# Reading a nanobody interface with a DUF4367 protein

Our target is a DUF4367 domain-containing protein from Bacillota: MGTYVEKPSLKVDWEQYADHATNDSMVKRGINQEMVDSYVANGKALSQGNGKYAFVSRDGVAVVTSNGKLVTTWSSANFDANMLEIVDKLFGKGK

Our starting binder is a nanobody of 113 residues: QVQLQESGGGLVQAGGSLRLSCAASGNTDSLVYEGWYRQAPGKEREFVAAILGGVPTSYADSVKGRFTISRDNAKNTVYLQMNSLKPEDTAVYYCASGFREYWGQGTQVTVSS

Here is the predicted structure of the unmutated complex.
């Protein structure tokens, strides 16, 4: 059981899985669909179990189900110093 | 909405151990970056430990080797195992989740010499 998994070939299915709670959270956090797609495309994948994956990038995090449903997302505006240190270790400083 | 409830605090002698629990309820989808913070009287709240997605962890230097953060996915509960407690660990301990958007109300830990 590793913390880091090989990145699955996943994309958010915005047409199939748009819902009010996810949309409200994205608006509150200043995140649009293009940003989420970037987090997934560029992020390192951590398995969350039960078919969910956290994609962690320098600009944000997206949790997505194996069938393309966005569960939650957070931008780097919410990263504290300890999260920034983790990200720096994952991607190297300055990236 | 997510509600976080800390438990497990109390009075313990120096050198002792406690395990704090942070039970999450409601829409637990936000449980991706979780952590423990503490605040002693007259001091600023300080970071103790964090866990990202259940595995990557980070600890404050003052607690490394003594405290362990962990997660029980089935219970949506985050733990802080505190060993070799010192009087300077006395504080109110808060859990946070969702990149610190959600906070519990805190649990008091008092370490007597």

Let's look at the site. The target offers hydrophobic strand residues, including Leu46, Val61 and Trp74, beside helical Met83 and Ile86 and an acidic loop residue, Asp80. The nanobody meets them with its three binding loops, CDR1, CDR2 and CDR3, and some framework. Numbering runs sequentially along each chain and follows no antibody scheme. Every structure and outcome here comes from computation, with no affinity measured.

## The aromatic residues of CDR3 and CDR1

We begin with the starting sequence as our working design and swap Phe99 to Ser in CDR3. This is predicted to weaken binding. The phenylalanine nestles among the target's Val61, Trp74, Asn78, Phe79 and Met83, whereas serine only grazes Trp74 and Asn78. The binder's Val32 and Tyr33 pick up contact with target Trp74, but apparently cannot make up for the missing ring.

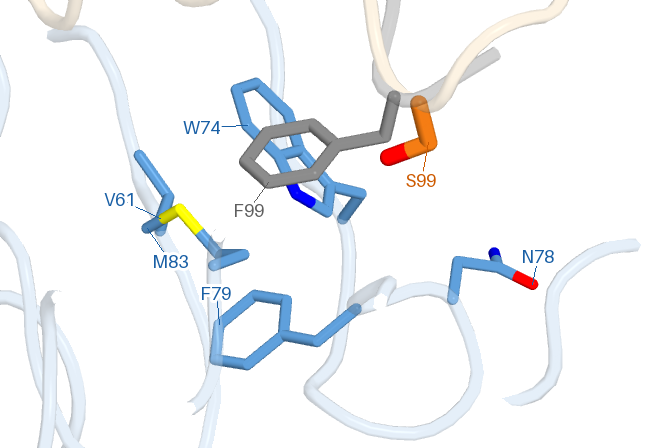
Phe99 to Ser, with the old side chain gray, the new one orange, and target Val61, Trp74, Asn78, Phe79 and Met83 blue. These views use one predicted model apiece and draw its polar contacts as dashes; the text follows the consensus of the predictions, so the two can differ.

In CDR1, Tyr33 to Trp comes out behind in the prediction. Tyrosine lies against the target's Asp80 and Met83, hydrogen bonding to Asp80 and to the Met83 backbone. Tryptophan rests on target Asn82, Met83 and Ile86 but makes neither bond, which suggests that a larger ring is a poor trade for the hydroxyl.

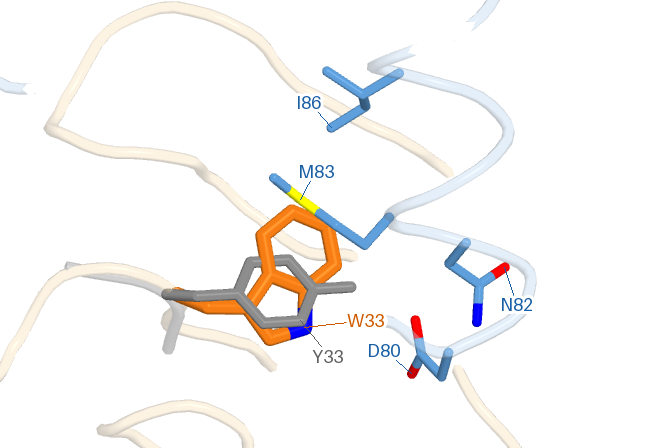
Tyr33 to Trp, beside target Asp80, Asn82, Met83 and Ile86.

With Tyr33 to Ile, the design is predicted to bind far worse. The nanobody cannot be placed reliably, so we have no new contacts to read. Plausibly, a short, branched hydrocarbon can supply neither tyrosine's reach nor its hydrogen bonds to target Asp80 and Met83.

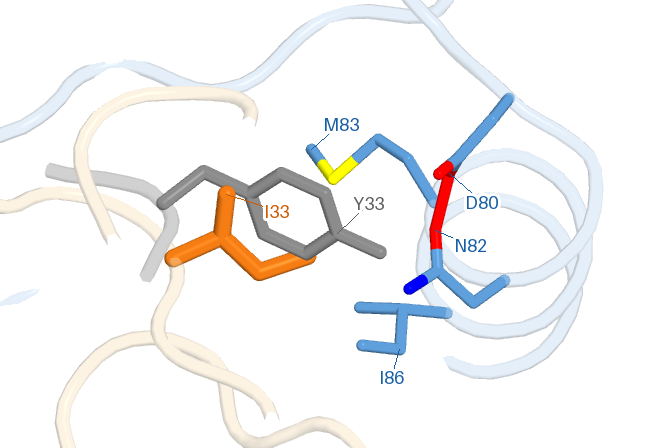
Tyr33 to Ile, with target Asp80, Asn82, Met83 and Ile86.

## CDR2 and its neighbours

Moving to CDR2, Val55 to Thr leaves the prediction about where it was. Valine brushes the target's Thr3, and the similarly sized threonine settles against its Met1. The added hydroxyl brings no evident advantage, so we keep valine.

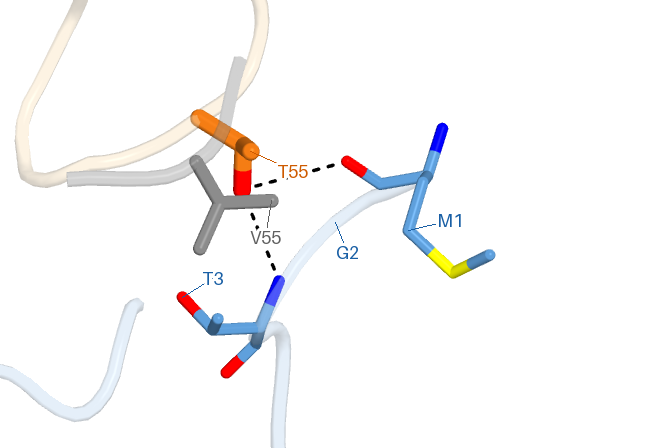
Val55 to Thr, near target Met1, Gly2 and Thr3.

Now take two swaps together, Val32 to Ile in CDR1 and Leu52 to Arg in CDR2. The pair is predicted to be very harmful. In the working design, Val32 touches target Val63, while Leu52 sits among target Leu46, Val56, Met83 and Ile86. The variant has no trustworthy placement. A charge in that greasy patch is a natural suspect, but we cannot separate it from the extra bulk at position 32.

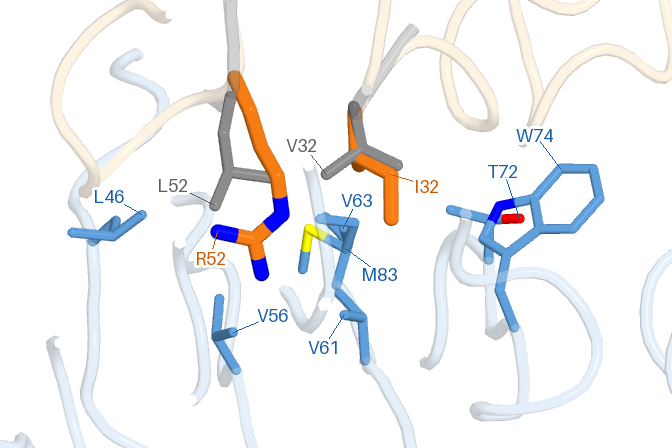
Val32 to Ile and Leu52 to Arg, laid onto the earlier design's pose, with target residues including Leu46, Val56, Val63 and Met83.

Ser58 to Arg, also in CDR2, is predicted to be harmless but no help. Serine only skims the target's Asn82 and Ile86. Arginine lies along target Asn82, hydrogen bonds to it and forms a salt bridge with Glu85. Perhaps the cost of ordering and desolvating a long side chain cancels those gains. Serine stays.

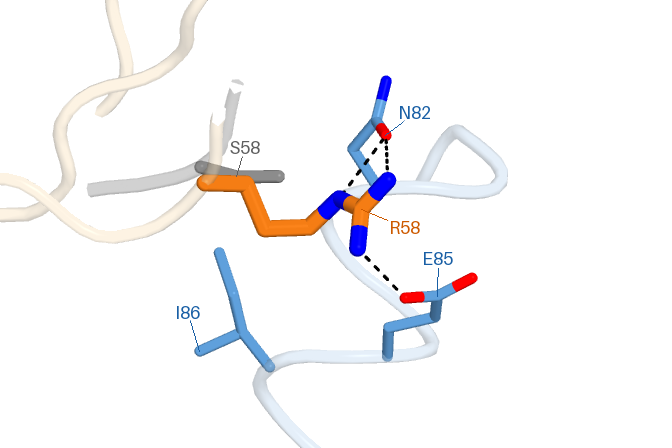
Ser58 to Arg, with target Asn82, Glu85 and Ile86.

## Around the target's Asp80, Trp74 and Gln48

Back in CDR1, Tyr33 to Ala is inferior by the score. The hydrogen bonds to target Asp80 and Met83 disappear, leaving only a faint touch on Met83. A methyl group seems too small to stand in for the ring, although it fares less badly than isoleucine, so size cannot be the whole story.

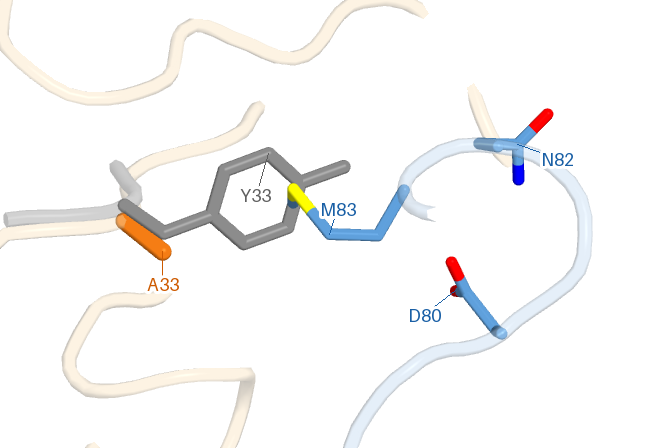
Tyr33 to Ala, with target Asp80, Asn82 and Met83.

In CDR3, Gly98 to Ala together with Phe99 to Leu is predicted to weaken binding. Position 98 trades a glancing contact with target Trp74 for one with Asp80. Of phenylalanine's partners, leucine keeps only Trp74, and the binder's Arg100 loses its salt bridge to target Asp80. Poorer filling of the pocket would fit the serine result at 99, though either swap could contribute.

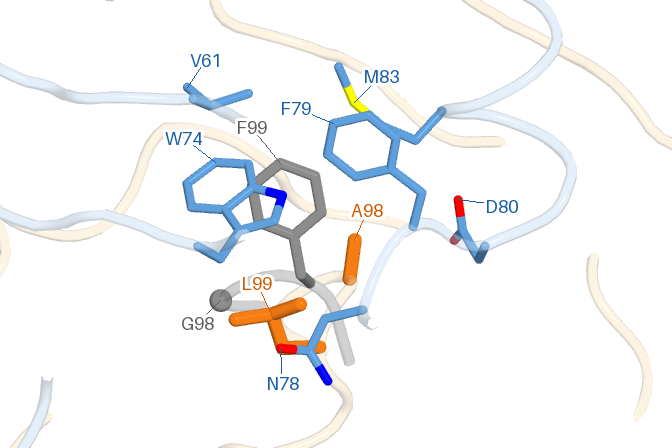
Gly98 to Ala and Phe99 to Leu, with target Val61, Trp74, Asn78, Phe79, Asp80 and Met83.

Ser30 to Val in CDR1 makes no appreciable difference to the prediction. Serine is just within reach of target Trp74, and valine only grazes Thr72 and Trp74. Elsewhere the binder's Val55 meets target Gly2, with no visible payoff. The working design is unchanged.

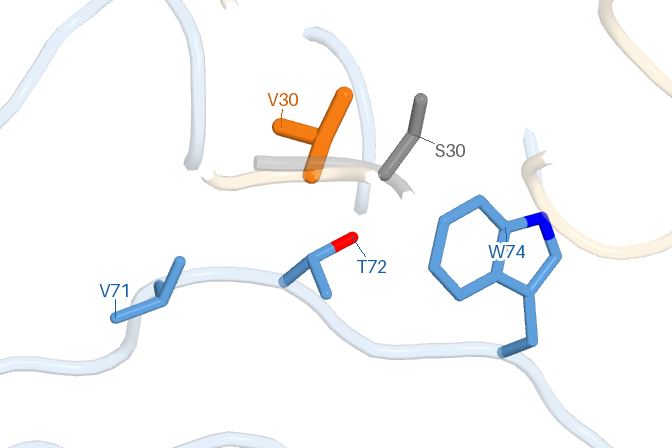
Ser30 to Val, near target Val71, Thr72 and Trp74.

What about Tyr33 to Lys? It is predicted to bind worse. Lysine forms a salt bridge with target Asp80, hydrogen bonds to Asn82 and leans on Met83, but it lacks tyrosine's bond to the Met83 backbone. Taken together, the swaps here suggest that the site prefers a rigid ring with a well-placed hydroxyl, even over a complementary charge.

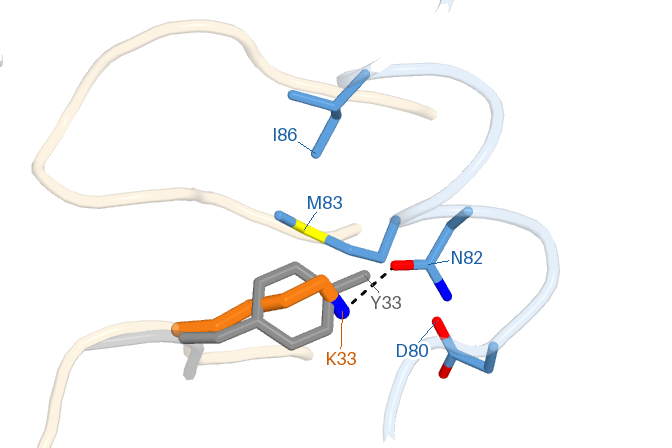
Tyr33 to Lys, with target Asp80, Asn82, Met83 and Ile86.

Leu31 to Asn, in CDR1, comes out level. Either side chain makes only slight contact with target Gln48, which may be why polarity matters so little here. We keep leucine.

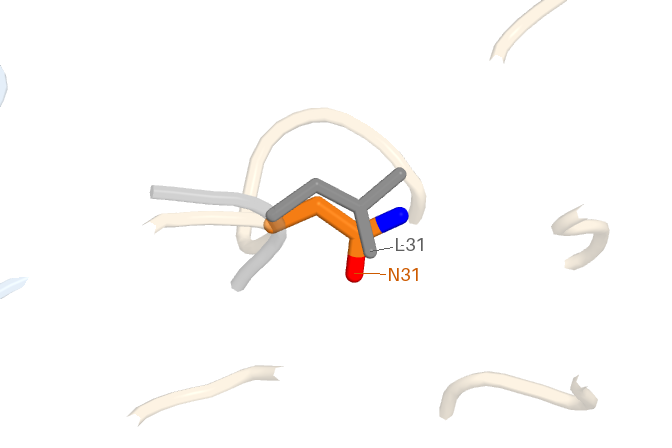
Leu31 to Asn, with no target residue close enough to be drawn.

## The CDR2 turn and the edge of CDR1

Pro56 to Gly, in CDR2, is predicted to strengthen binding. Proline rests against target Leu46, whereas glycine hardly reaches Ile86, and the binder's Asp29 also loses contact with target Val71. The contacts don't explain the gain; one possibility is that glycine frees a backbone that proline constrains. Gly56 goes into the working design.

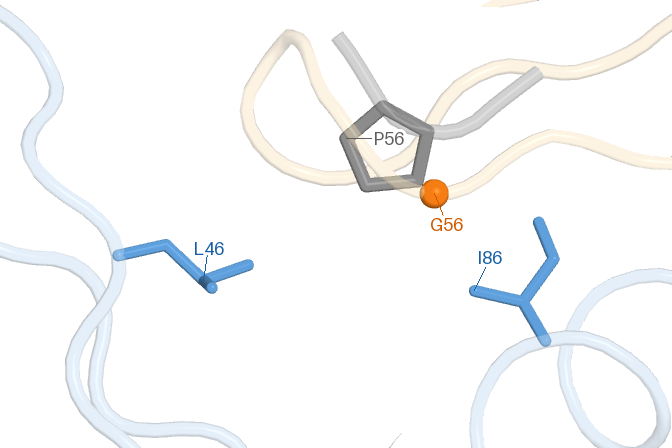
Pro56 to Gly, with target Leu46 and Ile86.

On that background, Leu31 to Ala is predicted to be neutral. Alanine, like leucine, only brushes target Gln48. Nearby contacts reshuffle, with the binder's Ser30 and Val32 meeting target Trp74 as its Glu101 leaves it, to no net effect. Position 31 again looks tolerant, and leucine remains.

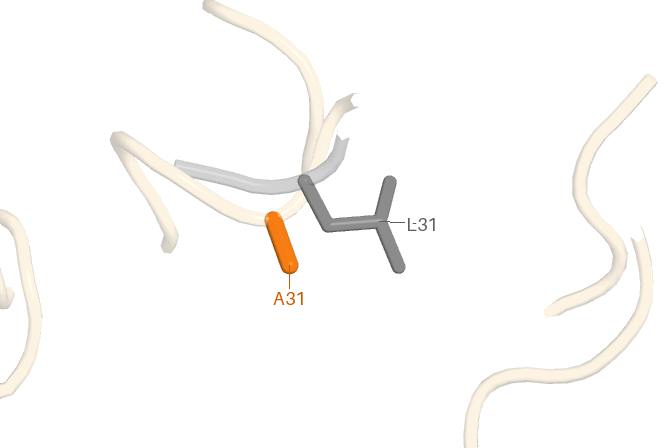
Leu31 to Ala, with no target residue near enough to show.

Gly54 to Asp, in CDR2, comes out far ahead in the prediction. Glycine has only a marginal contact with target Met1. Aspartate makes a backbone-to-backbone hydrogen bond with the target's Gly2, sits against Thr3 and hydrogen bonds to the backbone of Tyr4. The binder's Leu31 also gains contact with target Met1, while its Thr57 gives up a backbone hydrogen bond to target Lys89.

Notice that the aspartate forms no salt bridge. The likely benefit is that the loop now holds the target's N-terminal segment by its main chain. We carry Asp54 forward with Gly56.

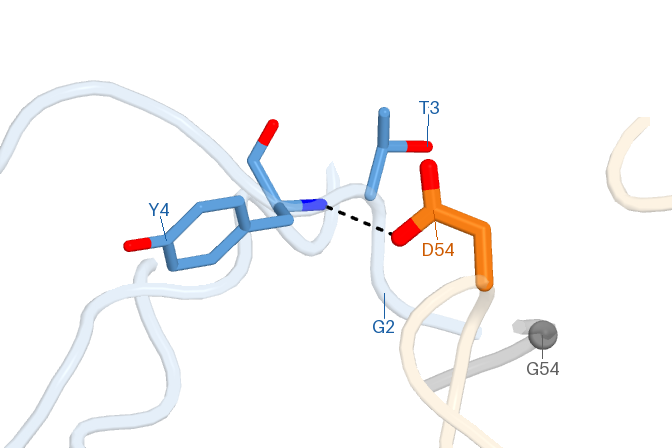
Gly54 to Asp, with the old binder laid onto the new pose beside target Gly2, Thr3 and Tyr4.

## The surfaces at target Trp74 and Ile86

Returning to CDR3, Phe99 to Trp is predicted to be harmful. Tryptophan still contacts the target's Val61, Trp74, Phe79 and Met83, but loses Asn78. Around it, binder Val32 parts from target Trp74, and framework Tyr37 loses its hydrogen bond to target Asp80. Since smaller replacements also fall behind, the pocket appears to suit phenylalanine's particular size and shape.

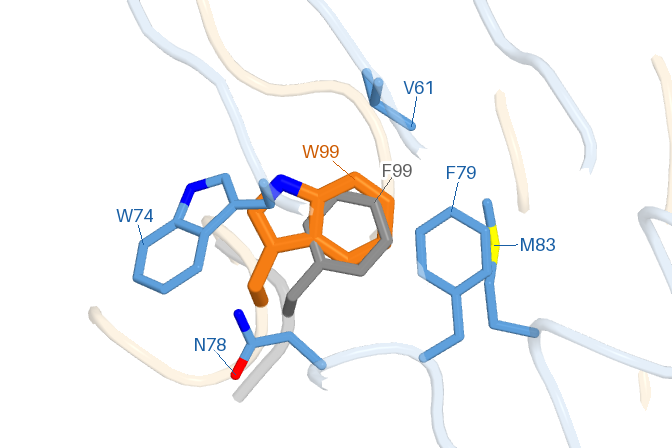
Phe99 to Trp, among target Val61, Trp74, Asn78, Phe79 and Met83.

Gly56 to Pro restores the original residue, now alongside Asp54, and the design is predicted to bind far worse. Proline regains target Leu46, but the whole pose shifts. Some contacts appear, while the binder's Asp29, Ser30 and Leu31 lose their packing against target Lys52, Trp74 and Met1, respectively. The arrangement reached with Asp54 may depend on glycine's backbone freedom, and Gly56 stays.

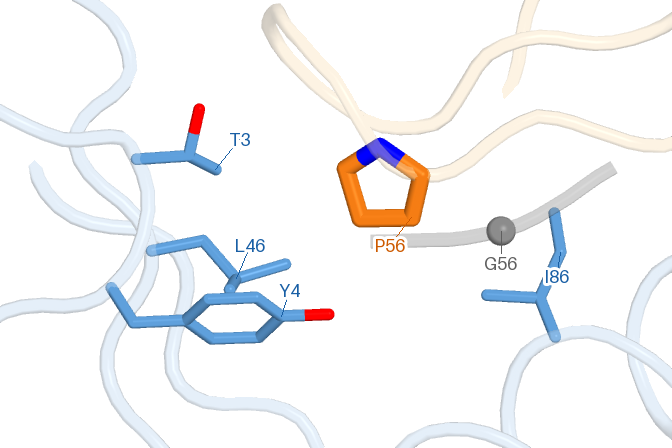
Gly56 to Pro, with target Thr3, Tyr4, Leu46 and Ile86.

Next we pair Ser30 to Ile in CDR1 with Gly98 to Ser in CDR3. This design is superior by the score. Position 30 moves its contact from target Trp74 to Thr72, while Ser98 settles against Trp74, which glycine scarcely reached. Binder Asp29 loses target Val71, and binder Tyr37 loses its bond to target Asp80. Better coverage of the strand may outweigh those losses, though neither swap can be credited alone. Both join the working design.

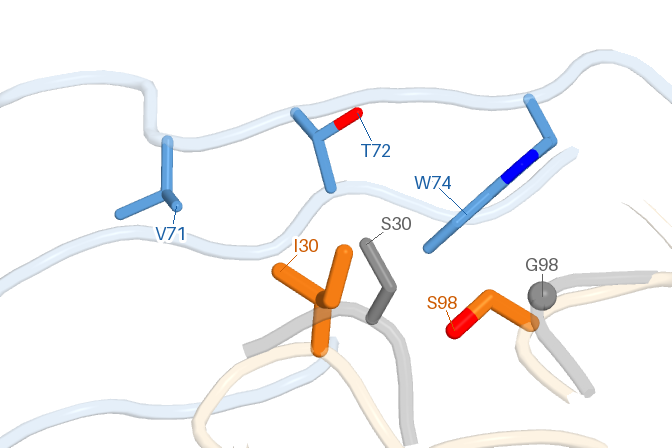
Ser30 to Ile and Gly98 to Ser, with target Val71, Thr72 and Trp74.

Thr57 to Tyr, in CDR2, comes out behind in the prediction. Threonine lightly touches target Ile86, and the much larger tyrosine merely skims Ile86 and Lys89. Binder Ile30 gains target Trp74, but binder Val32, Glu34 and Leu52 lose target Ala54, Met1 and Leu46, respectively. The ring seems to disturb packing elsewhere without finding a seat of its own, so we keep threonine.

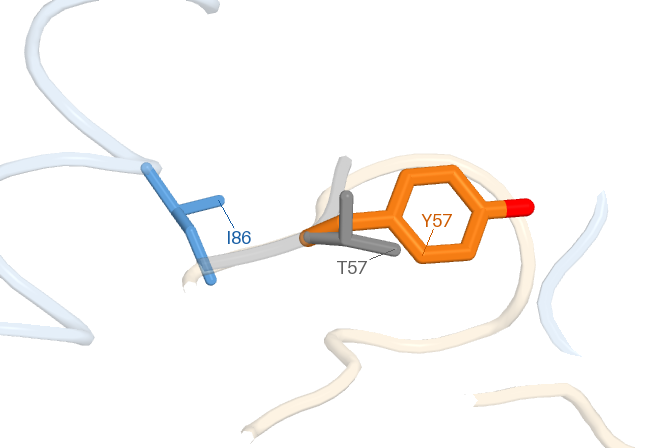
Thr57 to Tyr, beside target Ile86.

## The whole interface

The best design overall carries Ser30 to Ile, Gly54 to Asp, Pro56 to Gly and Gly98 to Ser. It is predicted to bind far better than the start, and its interface is modelled with confidence.

Here is its sequence: QVQLQESGGGLVQAGGSLRLSCAASGNTDILVYEGWYRQAPGKEREFVAAILGDVGTSYADSVKGRFTISRDNAKNTVYLQMNSLKPEDTAVYYCASSFREYWGQGTQVTVSS

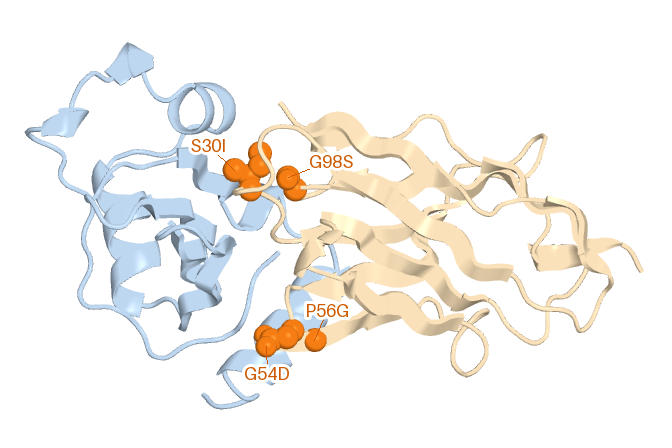
The final complex, with the target pale blue, the binder pale orange and the side chains that differ from the start as orange spheres.

So what does this target want from a binder? At the centre, the predictions favor two specific aromatics: Phe99 in the pocket formed by target Val61, Trp74, Phe79 and Met83, and Tyr33 hydrogen bonding to target Asp80 and the Met83 backbone. In CDR2 they favor Asp54, which engages the target's N-terminal backbone, together with a flexible Gly56. Ile30 and Ser98 are favored as a pair, against target Thr72 and Trp74.

The best model also keeps hydrophobic Leu52 against target Leu46, Met83 and Ile86. Salt bridges join binder Asp29 to target Lys52, binder Arg100 to target Asp80, and binder Glu101 to target Lys28 and Arg29, though no swap tests them directly. Binder positions 31, 55 and 58 tolerate the changes tried without benefiting.

The predictions argue against resizing Phe99, replacing Tyr33, putting proline at 56 or tyrosine at 57, and combining Arg52 with Ile32. They favor side chains that fit closely and a CDR2 free to meet the target's backbone, over bulk or charge simply added.